# Tuning a helical minibinder against a cytochrome P450

The starting design was a 70-residue minibinder that laid two helices against a cytochrome P450 from Nocardiaceae, whose sequence here may represent a single domain. Every structure and binding effect described was predicted by computation, not measured.

Target: MPANCSAAGSRGRPSKGDRQFIATRVRADVDSSIRSIADNTKTPFGDVVGTMLLIGTRHIDQFDEVFRELLPLTRTTVDGQVQFDPSAHDAITSITGRAPTPVETRAREIRSALSPHGKIPMMLVFSTLLTIGVRNCEGDAFTGALADMYELALDPKLARKMLSESSIPRRLEEQGVLALAI

Starting design: MPNYTDEEKEERSKKILVKAIEKTDGWIKANKDSAPKAAVARAWAKLDYLHMLFERVYDGEPKEVYKILV

This is the structural model for those sequences.
Amino acid sequence: MPANCSAAGSRGRPSKGDRQFIATRVRADVDSSIRSIADNTKTPFGDVVGTMLLIGTRHIDQFDEVFRELLPLTRTTVDGQVQFDPSAHDAITSITGRAPTPVETRAREIRSALSPHGKIPMMLVFSTLLTIGVRNCEGDAFTGALADMYELALDPKLARKMLSESSIPRRLEEQGVLALAI
Amino acid sequence: MPNYTDEEKEERSKKILVKAIEKTDGWIKANKDSAPKAAVARAWAKLDYLHMLFERVYDGEPKEVYKILV
């Protein structure tokens, strides 16, 4: 049986690098924007998702505002767990993709900074970042960000250059994001 | 029977869940306007459950989630 994995074929097929599966929910218009970008640029949908997450991490100053916009789509259980509200199914849709591991790590750091105010799921952090990413992906910014996403996946040490240092956790605590504003 | 490490179990759990999530979400998107409302509600309940399992992977329970999925 001949090996169809020729040396040239194996060497010529780049790995997409160290990426993590992610799953979340977004407003329908965010999903539509991501799908339009994927269709127009002929980019795999999951890679556009990862790119939007990267862009979102670069605009952390917008996190508090967007996070608060998403809270009406959530409910809090009796034990304090925040989750997307089943009654919001018409307003949100499921989305999946792959993001470079340093981007997922940054999302976990953001979640940790939010935890004094409730049990925040990773899905809400990802939803917030995707929304920010879509809102800040103007003009030709997508192409450069997509290249950065692929480079970061192949070389996670680039995170120091590609991810902004965040001050958002301190400001969110001061503002009492999860009903501590009273 | 494969002898997976904990890290491999986490990756496989995420992969299985993503496939199930995409299948369930795809069905909802394709059928929500034409299928009986009860069937759409059941698909959403399944999607809610799958998302909850994905959160448990993030919360450090990949072995427990893997046992449920496999």
């Amino acid at each position: 049986m001949p090996a169809n994995c020729s040396a040239a074929g194996s060497r010529g097929r780049p790995s997409k690098g160290d990426r993590q599966f992610i799953a979340t929910r977004v407003r329908a218009d965010v999903d539509s924007s991501i799908r339009s970008i994927a269709d127009n640029t002929k980019t795999p949908f999951g890679d556009v998702v990862g790119t939007m997450l990267l862009i979102g991490t670069r605009h952390i100053d917008q996190f508090d505002e967007v996070f608060r916009e998403l809270l009406p789509l959530t409910r809090t259980t009796v034990d304090g767990q925040v989750q997307f509200d089943p009654s919001a199914h018409d307003a949100i849709t499921s989305i999946t993709g792959r993001a470079p591991t340093p981007v997922e790590t940054r999302a976990r750091e953001i979640r940790s900074a939010l935890s004094p105010h409730g049990k925040i799921p990773m899905m809400l952090v990802f939803s917030t970042l995707l929304t920010i990413g879509v809102r800040n992906c103007e003009g030709d910014a997508f192409t450069g960000a997509l290249a950065d996403m692929y480079e970061l996946a192949l070389d996670p040490k680039l995170a120091r250059k590609m991810l902004s240092e965040s001050s958002i956790p301190r400001r969110l605590e001061e503002q009492g994001v999860l009903a501590l504003a009273i | 029977m494969p002898n997976y490490t904990d890290e491999e179990k986490e990756e496989r759990s995420k992969k299985i869940l993503v496939k199930a999530i995409e299948k369930t979400d795809g069905w909802i998107k394709a059928n929500k306007d034409s299928a009986p409302k009860a069937a759409v509600a059941r698909a959403w309940a399944k999607l809610d459950y799958l998302h909850m399992l994905f959160e448990r992977v993030y919360d450090g329970e990949p072995k427990e989630v893997y046992k449920i999925l496999v």

The binder's first helix ran along the target's strands, from F21 past T96 to S94 and T93. Its second helix reached from target H89 and R25, across P121, M122 and M123, to the helix bearing R108 and R111. Each mutant was made from the running best, initially the starting design, and its changes were kept only if it did better.

## 1. K14→R

Binder K14, on the first helix, hydrogen-bonded to target Q20, lay against F21 and formed a salt bridge with E104, close to the like charge of R108. Against the running best, K14→R likely tied on predicted binding. Arginine lost the favorable contacts and stayed near target R108, so the contacts did not explain the tie.

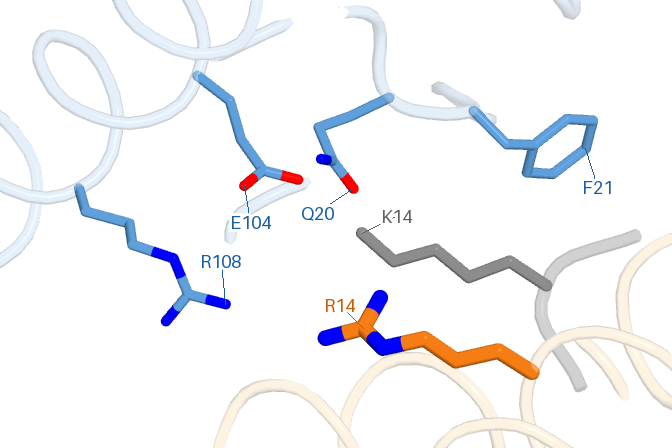
K14→R beside target Q20, F21, E104 and R108, with the old side chain gray, the new one orange and target residues blue. Only one of the repeated predictions is pictured each time, with dashes for its possible hydrogen bonds; the text goes by what most predictions agree on, which may be fewer bonds.

## 2. K15→R and E22→K

On the first helix, K15 rested on target F21, while E22 touched and hydrogen-bonded to target T96. This mutant was predicted to bind far less tightly than the running best. It could not be placed reliably on the target. Reversing the charge at position 22 may have removed a useful hydrogen-bond acceptor, but neither change was tested alone.

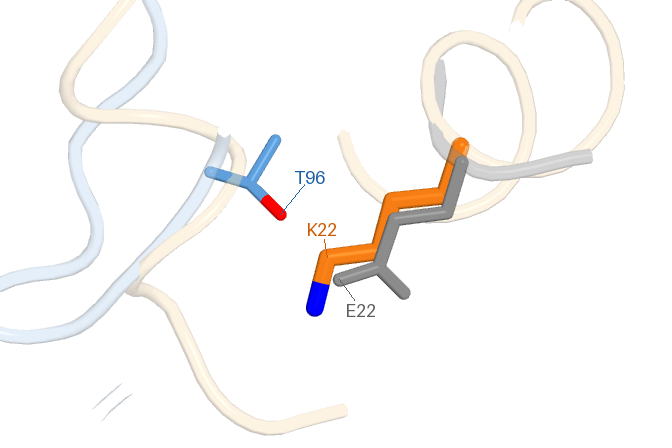
E22→K near target T96, with the mutant laid onto the earlier design's pose.

## 3. K14→N and W44→T

Binder K14 engaged target Q20, F21 and E104, and W44, on the second helix, leaned on target H89. Introducing both changes left predicted binding about level. N14 kept only target F21, T44 still met target H89, and binder K32 gained a salt bridge with target D90. Either the larger side chains contributed little, or new contacts offset their loss.

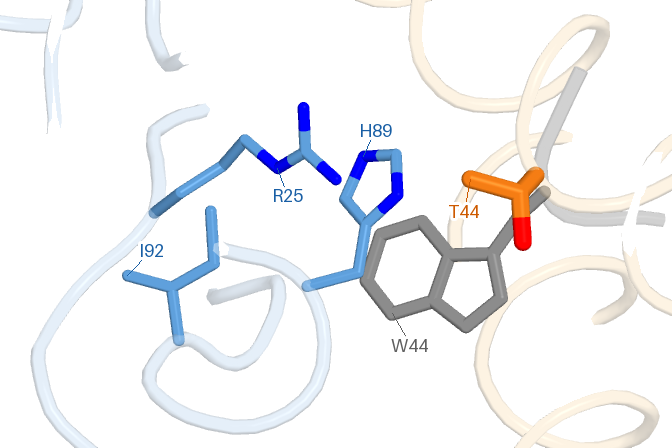
W44→T beside target R25, H89 and I92.

## 4. D25→H and D48→K

D25, on the first helix, touched target S94; D48, on the second, formed a salt bridge with target R25 and a hydrogen bond with H89. The mutant bound far worse in the prediction. The binder adopted a different pose, in which neither new residue held a lasting contact. Lysine facing target R25 would replace attraction with repulsion, a plausible cause, although D25→H may have shared the blame.

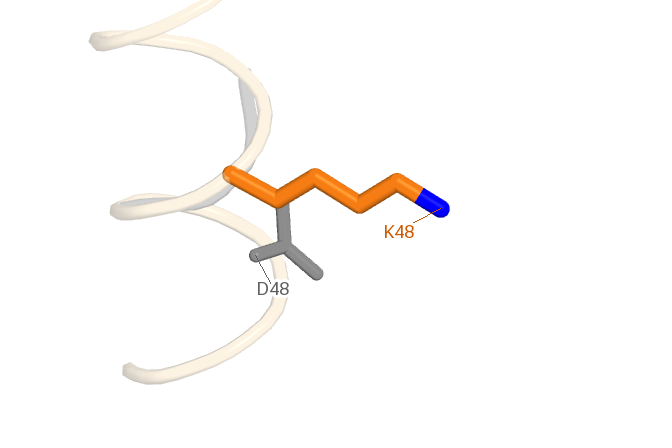
D48→K, with the old binder laid onto the new pose and no target residue near enough to draw.

## 5. I21→K

Binder I21, on the first helix, only grazed target A23, S94 and T96. Put simply, I21→K was predicted to make the binder stick far less tightly. Lysine reached target A23 and hydrogen-bonded to S94, but binder D48 lost its bond to target H89, and binder F54 left target F21. Partly burying a charge probably cost more than the new hydrogen bond repaid.

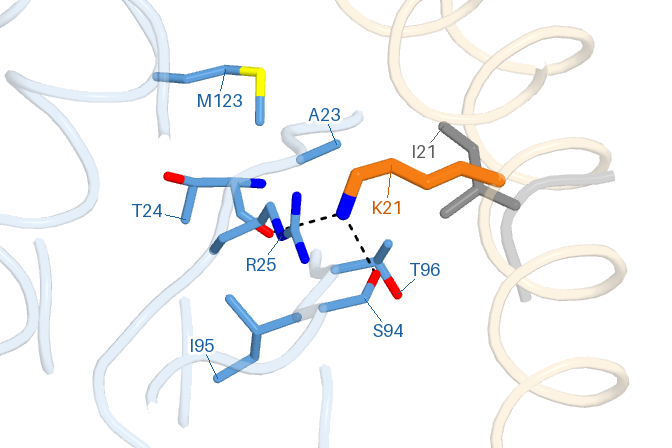
I21→K among target A23, R25, S94, T96 and M123.

## 6. E55→Q and D59→Q

On the second helix, E55 lay against target P121 and M122 and hydrogen-bonded to the backbone of M122 and M123. Binder D59 paired with target R111. Against the running best, the mutant likely lost heavily on predicted binding. The pose shifted, and both the backbone bonds at position 55 and the salt bridge at 59 disappeared. A carboxylate can accept hydrogen bonds on both oxygens, so glutamine may have been a poor substitute opposite consecutive backbone NH groups, though this pair did not separate the two effects.

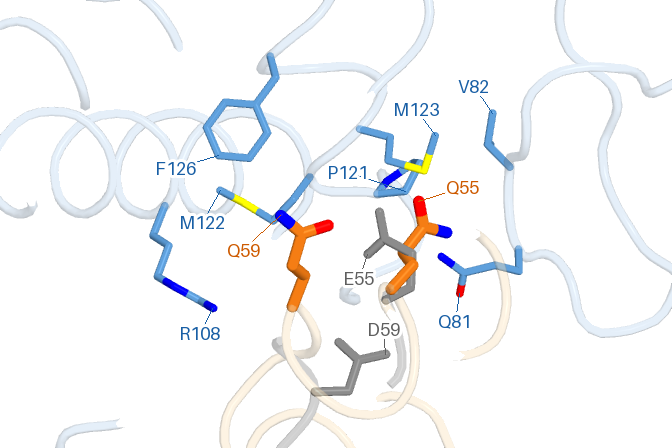
E55→Q and D59→Q near target R108, P121, M122 and M123.

## 7. K15→R and L47→F

Binder K15 touched target F21, while L47, on the second helix, only brushed target R25 and S94. This mutant was expected to bind less tightly than the running best. R15 made no stable contact, whereas F47 spread over target T24, R25, S94, T96 and M123. The pose shifted, and binder H51 lost its hold on target R25. The ring may have crowded its neighbors, although K15→R could also have contributed.

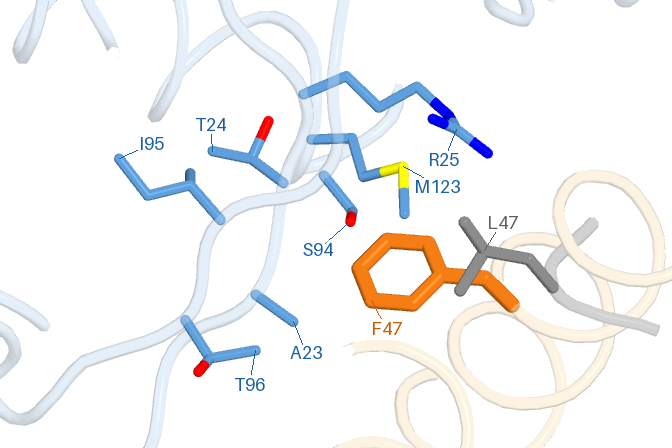
L47→F among target T24, R25, S94, T96 and M123.

## 8. E55→K

Binder E55 held the backbone of target M122 and M123. Introducing lysine gave much looser computed binding. K55 hydrogen-bonded to target Q81 instead, and binder D48, H51 and F54 each lost a contact. Lysine's charged amine cannot accept hydrogen bonds from backbone NH groups, which probably explained much of the loss.

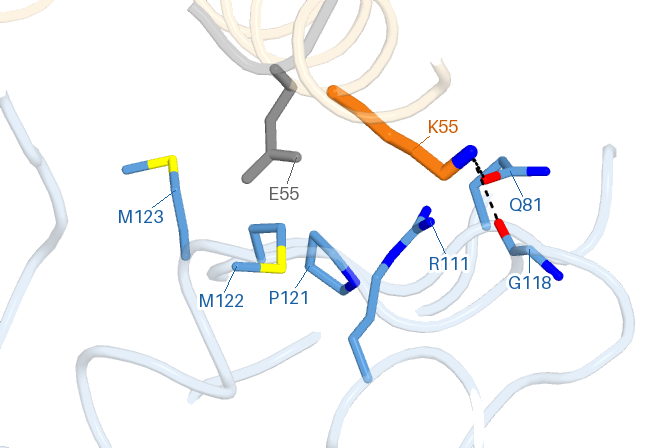
E55→K near target Q81, R111, P121, M122 and M123.

## 9. Y58→G and D59→L

Y58, on the second helix, nestled against target R108, M122 and F126, next to the salt bridge between binder D59 and target R111. The mutant probably bound worse, according to the prediction. Glycine retained only the hydrogen bond from its backbone to target R108, and leucine touched R111 without pairing with its charge. Losing the aromatic surface, the salt bridge or both could have accounted for the decline.

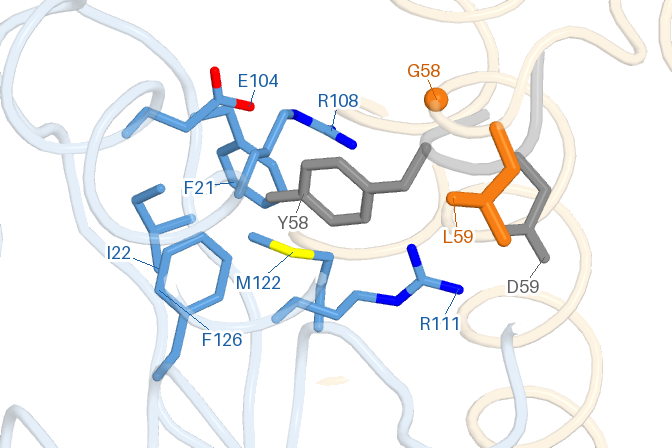
Y58→G and D59→L beside target R108, R111, M122 and F126.

## 10. D48→Q and E55→L

Binder D48 engaged target R25 and H89, while E55 gripped the target backbone at M122 and M123. In short, these changes made the modelled binder stick far less tightly. No dependable pose emerged, so new contacts could not be assigned. Glutamine cannot form a salt bridge and leucine's side chain cannot hydrogen-bond, suggesting that the second helix had lost two polar anchors together.

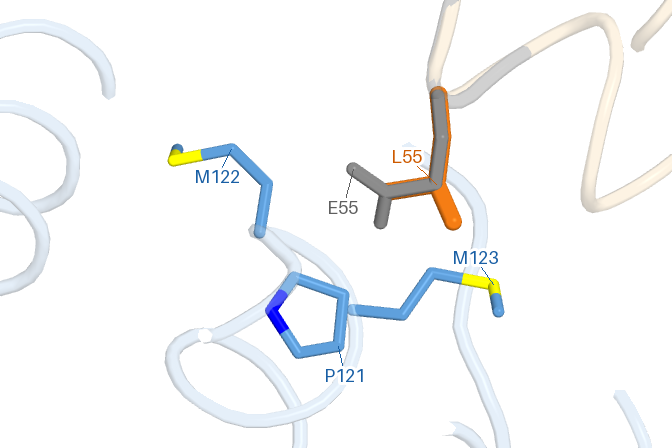
E55→L near target P121, M122 and M123, with the mutant laid onto the earlier design's pose.

## 11. W44→R

Binder W44 rested its ring against target H89. Against the running best, W44→R likely won on predicted binding, and it was carried forward. Arginine kept that packing and added a hydrogen bond to H89, while binder D48 lost its own. Binder H51 gained contact with target A23 and T24 but gave up its hydrogen bond to R25. A long, flexible hydrogen-bond donor may have suited this polar site, although the gain could also have come from the neighboring rearrangement.

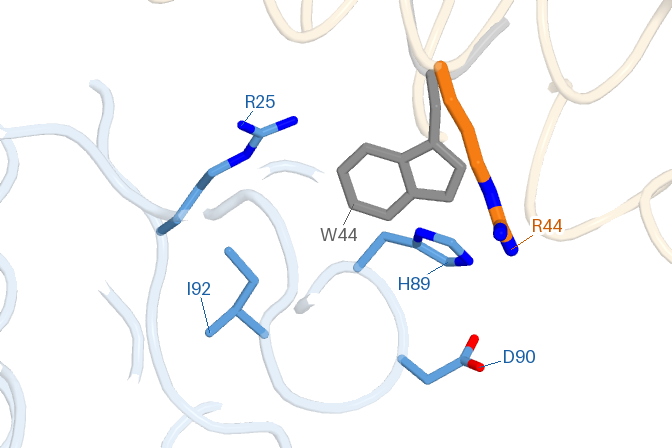
W44→R beside target R25, H89, D90 and I92.

## 12. F54→W and E55→I

In the running best, F54 on the second helix lay on target I22 and A23, and E55 supplemented its backbone bonds with a salt bridge to target R111. The double mutant was predicted to bind far less tightly. The pose shifted, W54 met target F21 instead, and I55 touched target P121 and M123 without polar bonds. The result fitted a need for glutamate at position 55, leaving the larger ring's own effect unresolved.

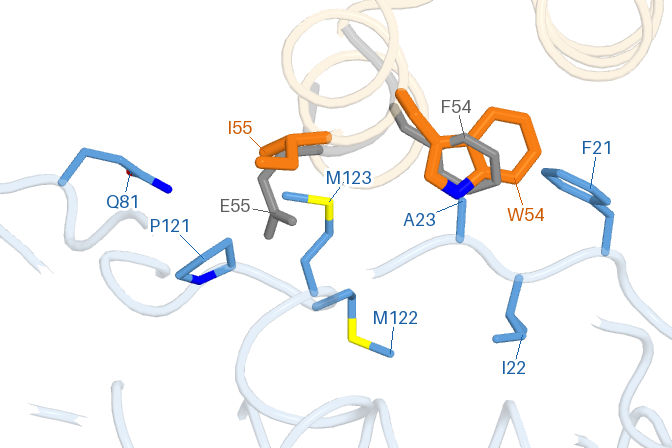
F54→W and E55→I near target F21, I22, A23, P121, M122 and M123.

## 13. K15→M

Binder K15 lay against target F21. Introducing methionine left predicted binding roughly steady, so lysine stayed. M15 made the same contact, suggesting that the target's ring used the side chain's nonpolar length and had little need of its charge.

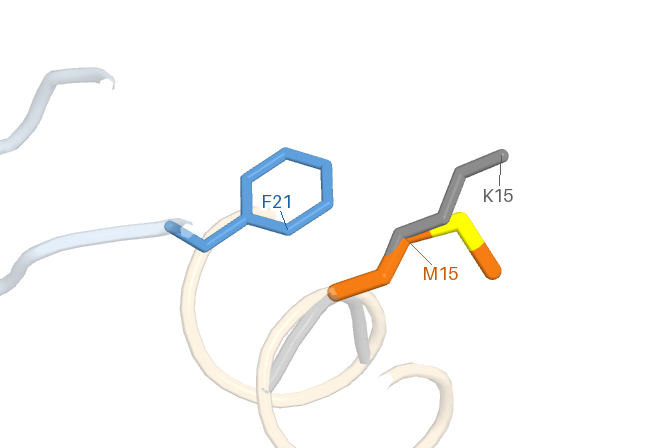
K15→M beside target F21.

## 14. Y58→R

Binder Y58 now contacted target E104, R108, M122 and F126, hydrogen-bonding to E104 and, through its backbone, to R111. The Y58→R mutant bound far worse in the model. Arginine formed a salt bridge with target E104 but abandoned M122 and F126 and sat against the like charge of R108. Binder K14 also lost its bridge to E104. The new ion pair thus seemed merely to replace an old one, at the price of nonpolar packing.

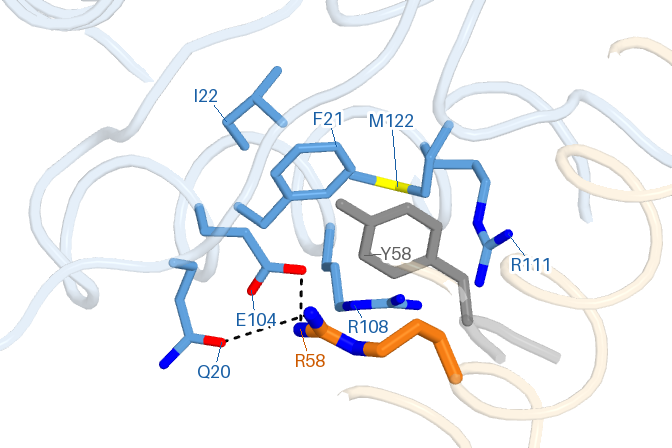
Y58→R among target E104, R108, R111 and M122.

## 15. E11→Y and D59→N

E11, on the first helix, had no persistent contact with the target, while binder D59 formed a salt bridge with target R111. Put simply, the pair was predicted to make the binder stick more tightly, and both changes joined the running best. Y11 settled against target F21, N59 hydrogen-bonded to target R111, and binder V18 gained contact with target I22. Added aromatic packing alongside a preserved polar link was a plausible explanation, but neither change could be credited alone.

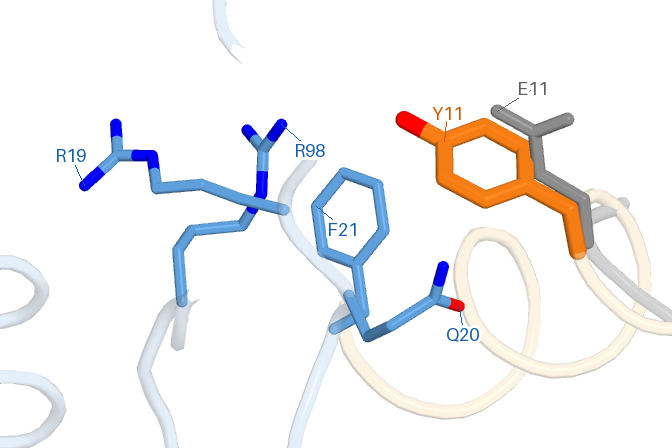
E11→Y near target R19, Q20, F21 and R98.

## 16. M52→D

M52, on the second helix, made no lasting contact with the target. Against the running best, M52→D likely tied on predicted binding and was not kept. Aspartate found no partner either, so this position probably lay outside the working interface.

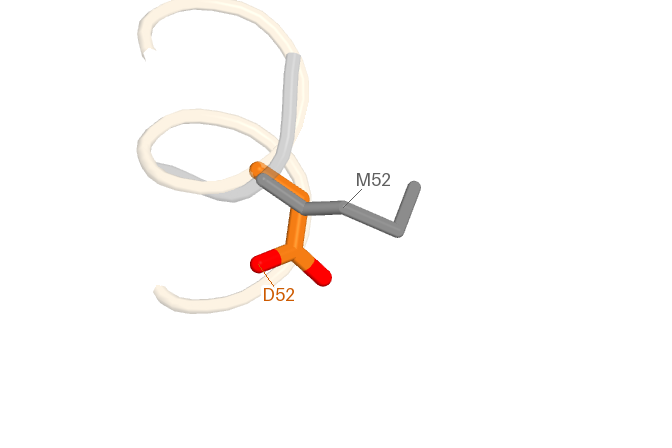
M52→D, with no target residue near enough to draw.

## 17. R44→L and H51→L

Binder R44 still touched target H89, though now without the hydrogen bond. H51, on the second helix, fitted against target A23, T24, R25 and M123 and hydrogen-bonded to S94. The mutant was expected to bind less tightly than the running best. L44 kept target H89, but L51 retained only target M123, and binder Y11 and K15 both left target F21. Losing histidine's combination of packing and hydrogen bonding was a likely cause, although R44→L may have added to it.

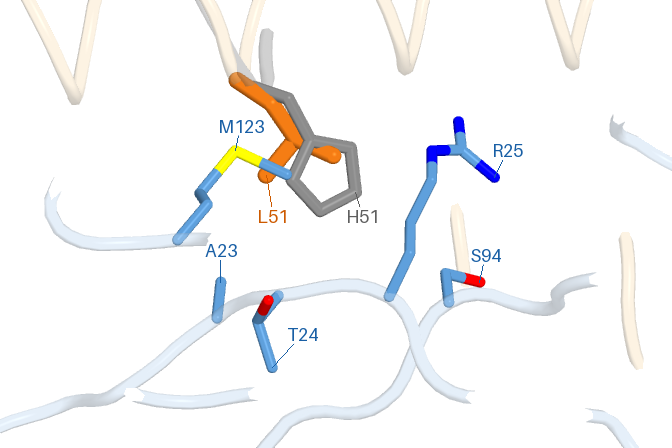
H51→L among target A23, T24, R25, S94 and M123.

## The resulting design

The overall best carried W44→R, E11→Y and D59→N. It was predicted to bind far better than the starting design, and its interface was modelled with confidence.

Final design: MPNYTDEEKEYRSKKILVKAIEKTDGWIKANKDSAPKAAVARARAKLDYLHMLFERVYNGEPKEVYKILV

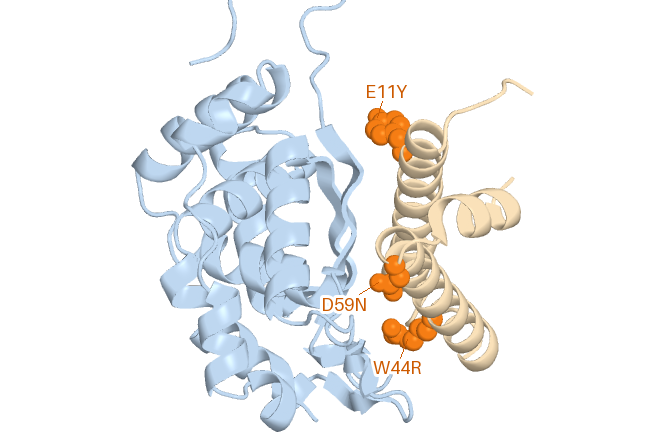
The final complex, with the target pale blue, the binder pale orange and side chains that differ from the start as orange spheres.

## What this target wants from a binder

The predictions favored a second helix that combined precise polar bonds with aromatic packing. The clearest preference was glutamate at binder position 55, facing the backbone of target M122 and M123: every mutant that replaced it fared far worse. Tyrosine at 58 suited the surface around target M122 and F126, and arginine at 44 was favored over tryptophan beside target H89. Paired changes gave less direct support for aspartate at 48 opposite target R25 and histidine at 51 beside target S94. Binder F54 covered target I22 and A23, and position 59 could meet target R111 with a neutral amide.

On the first helix, the favored design placed Y11 and V18 against target F21 and kept a nonpolar residue at binder position 21. Binder positions 14 and 15 tolerated some substitutions, as did 52 on the second helix. The predictions argued against positive charge at binder positions 21, 55 and 58 and, less certainly, against charge reversal at 22 or 48 and extra bulk at 47. New contacts at one position were no guarantee of better predicted binding when they came at the expense of established ones.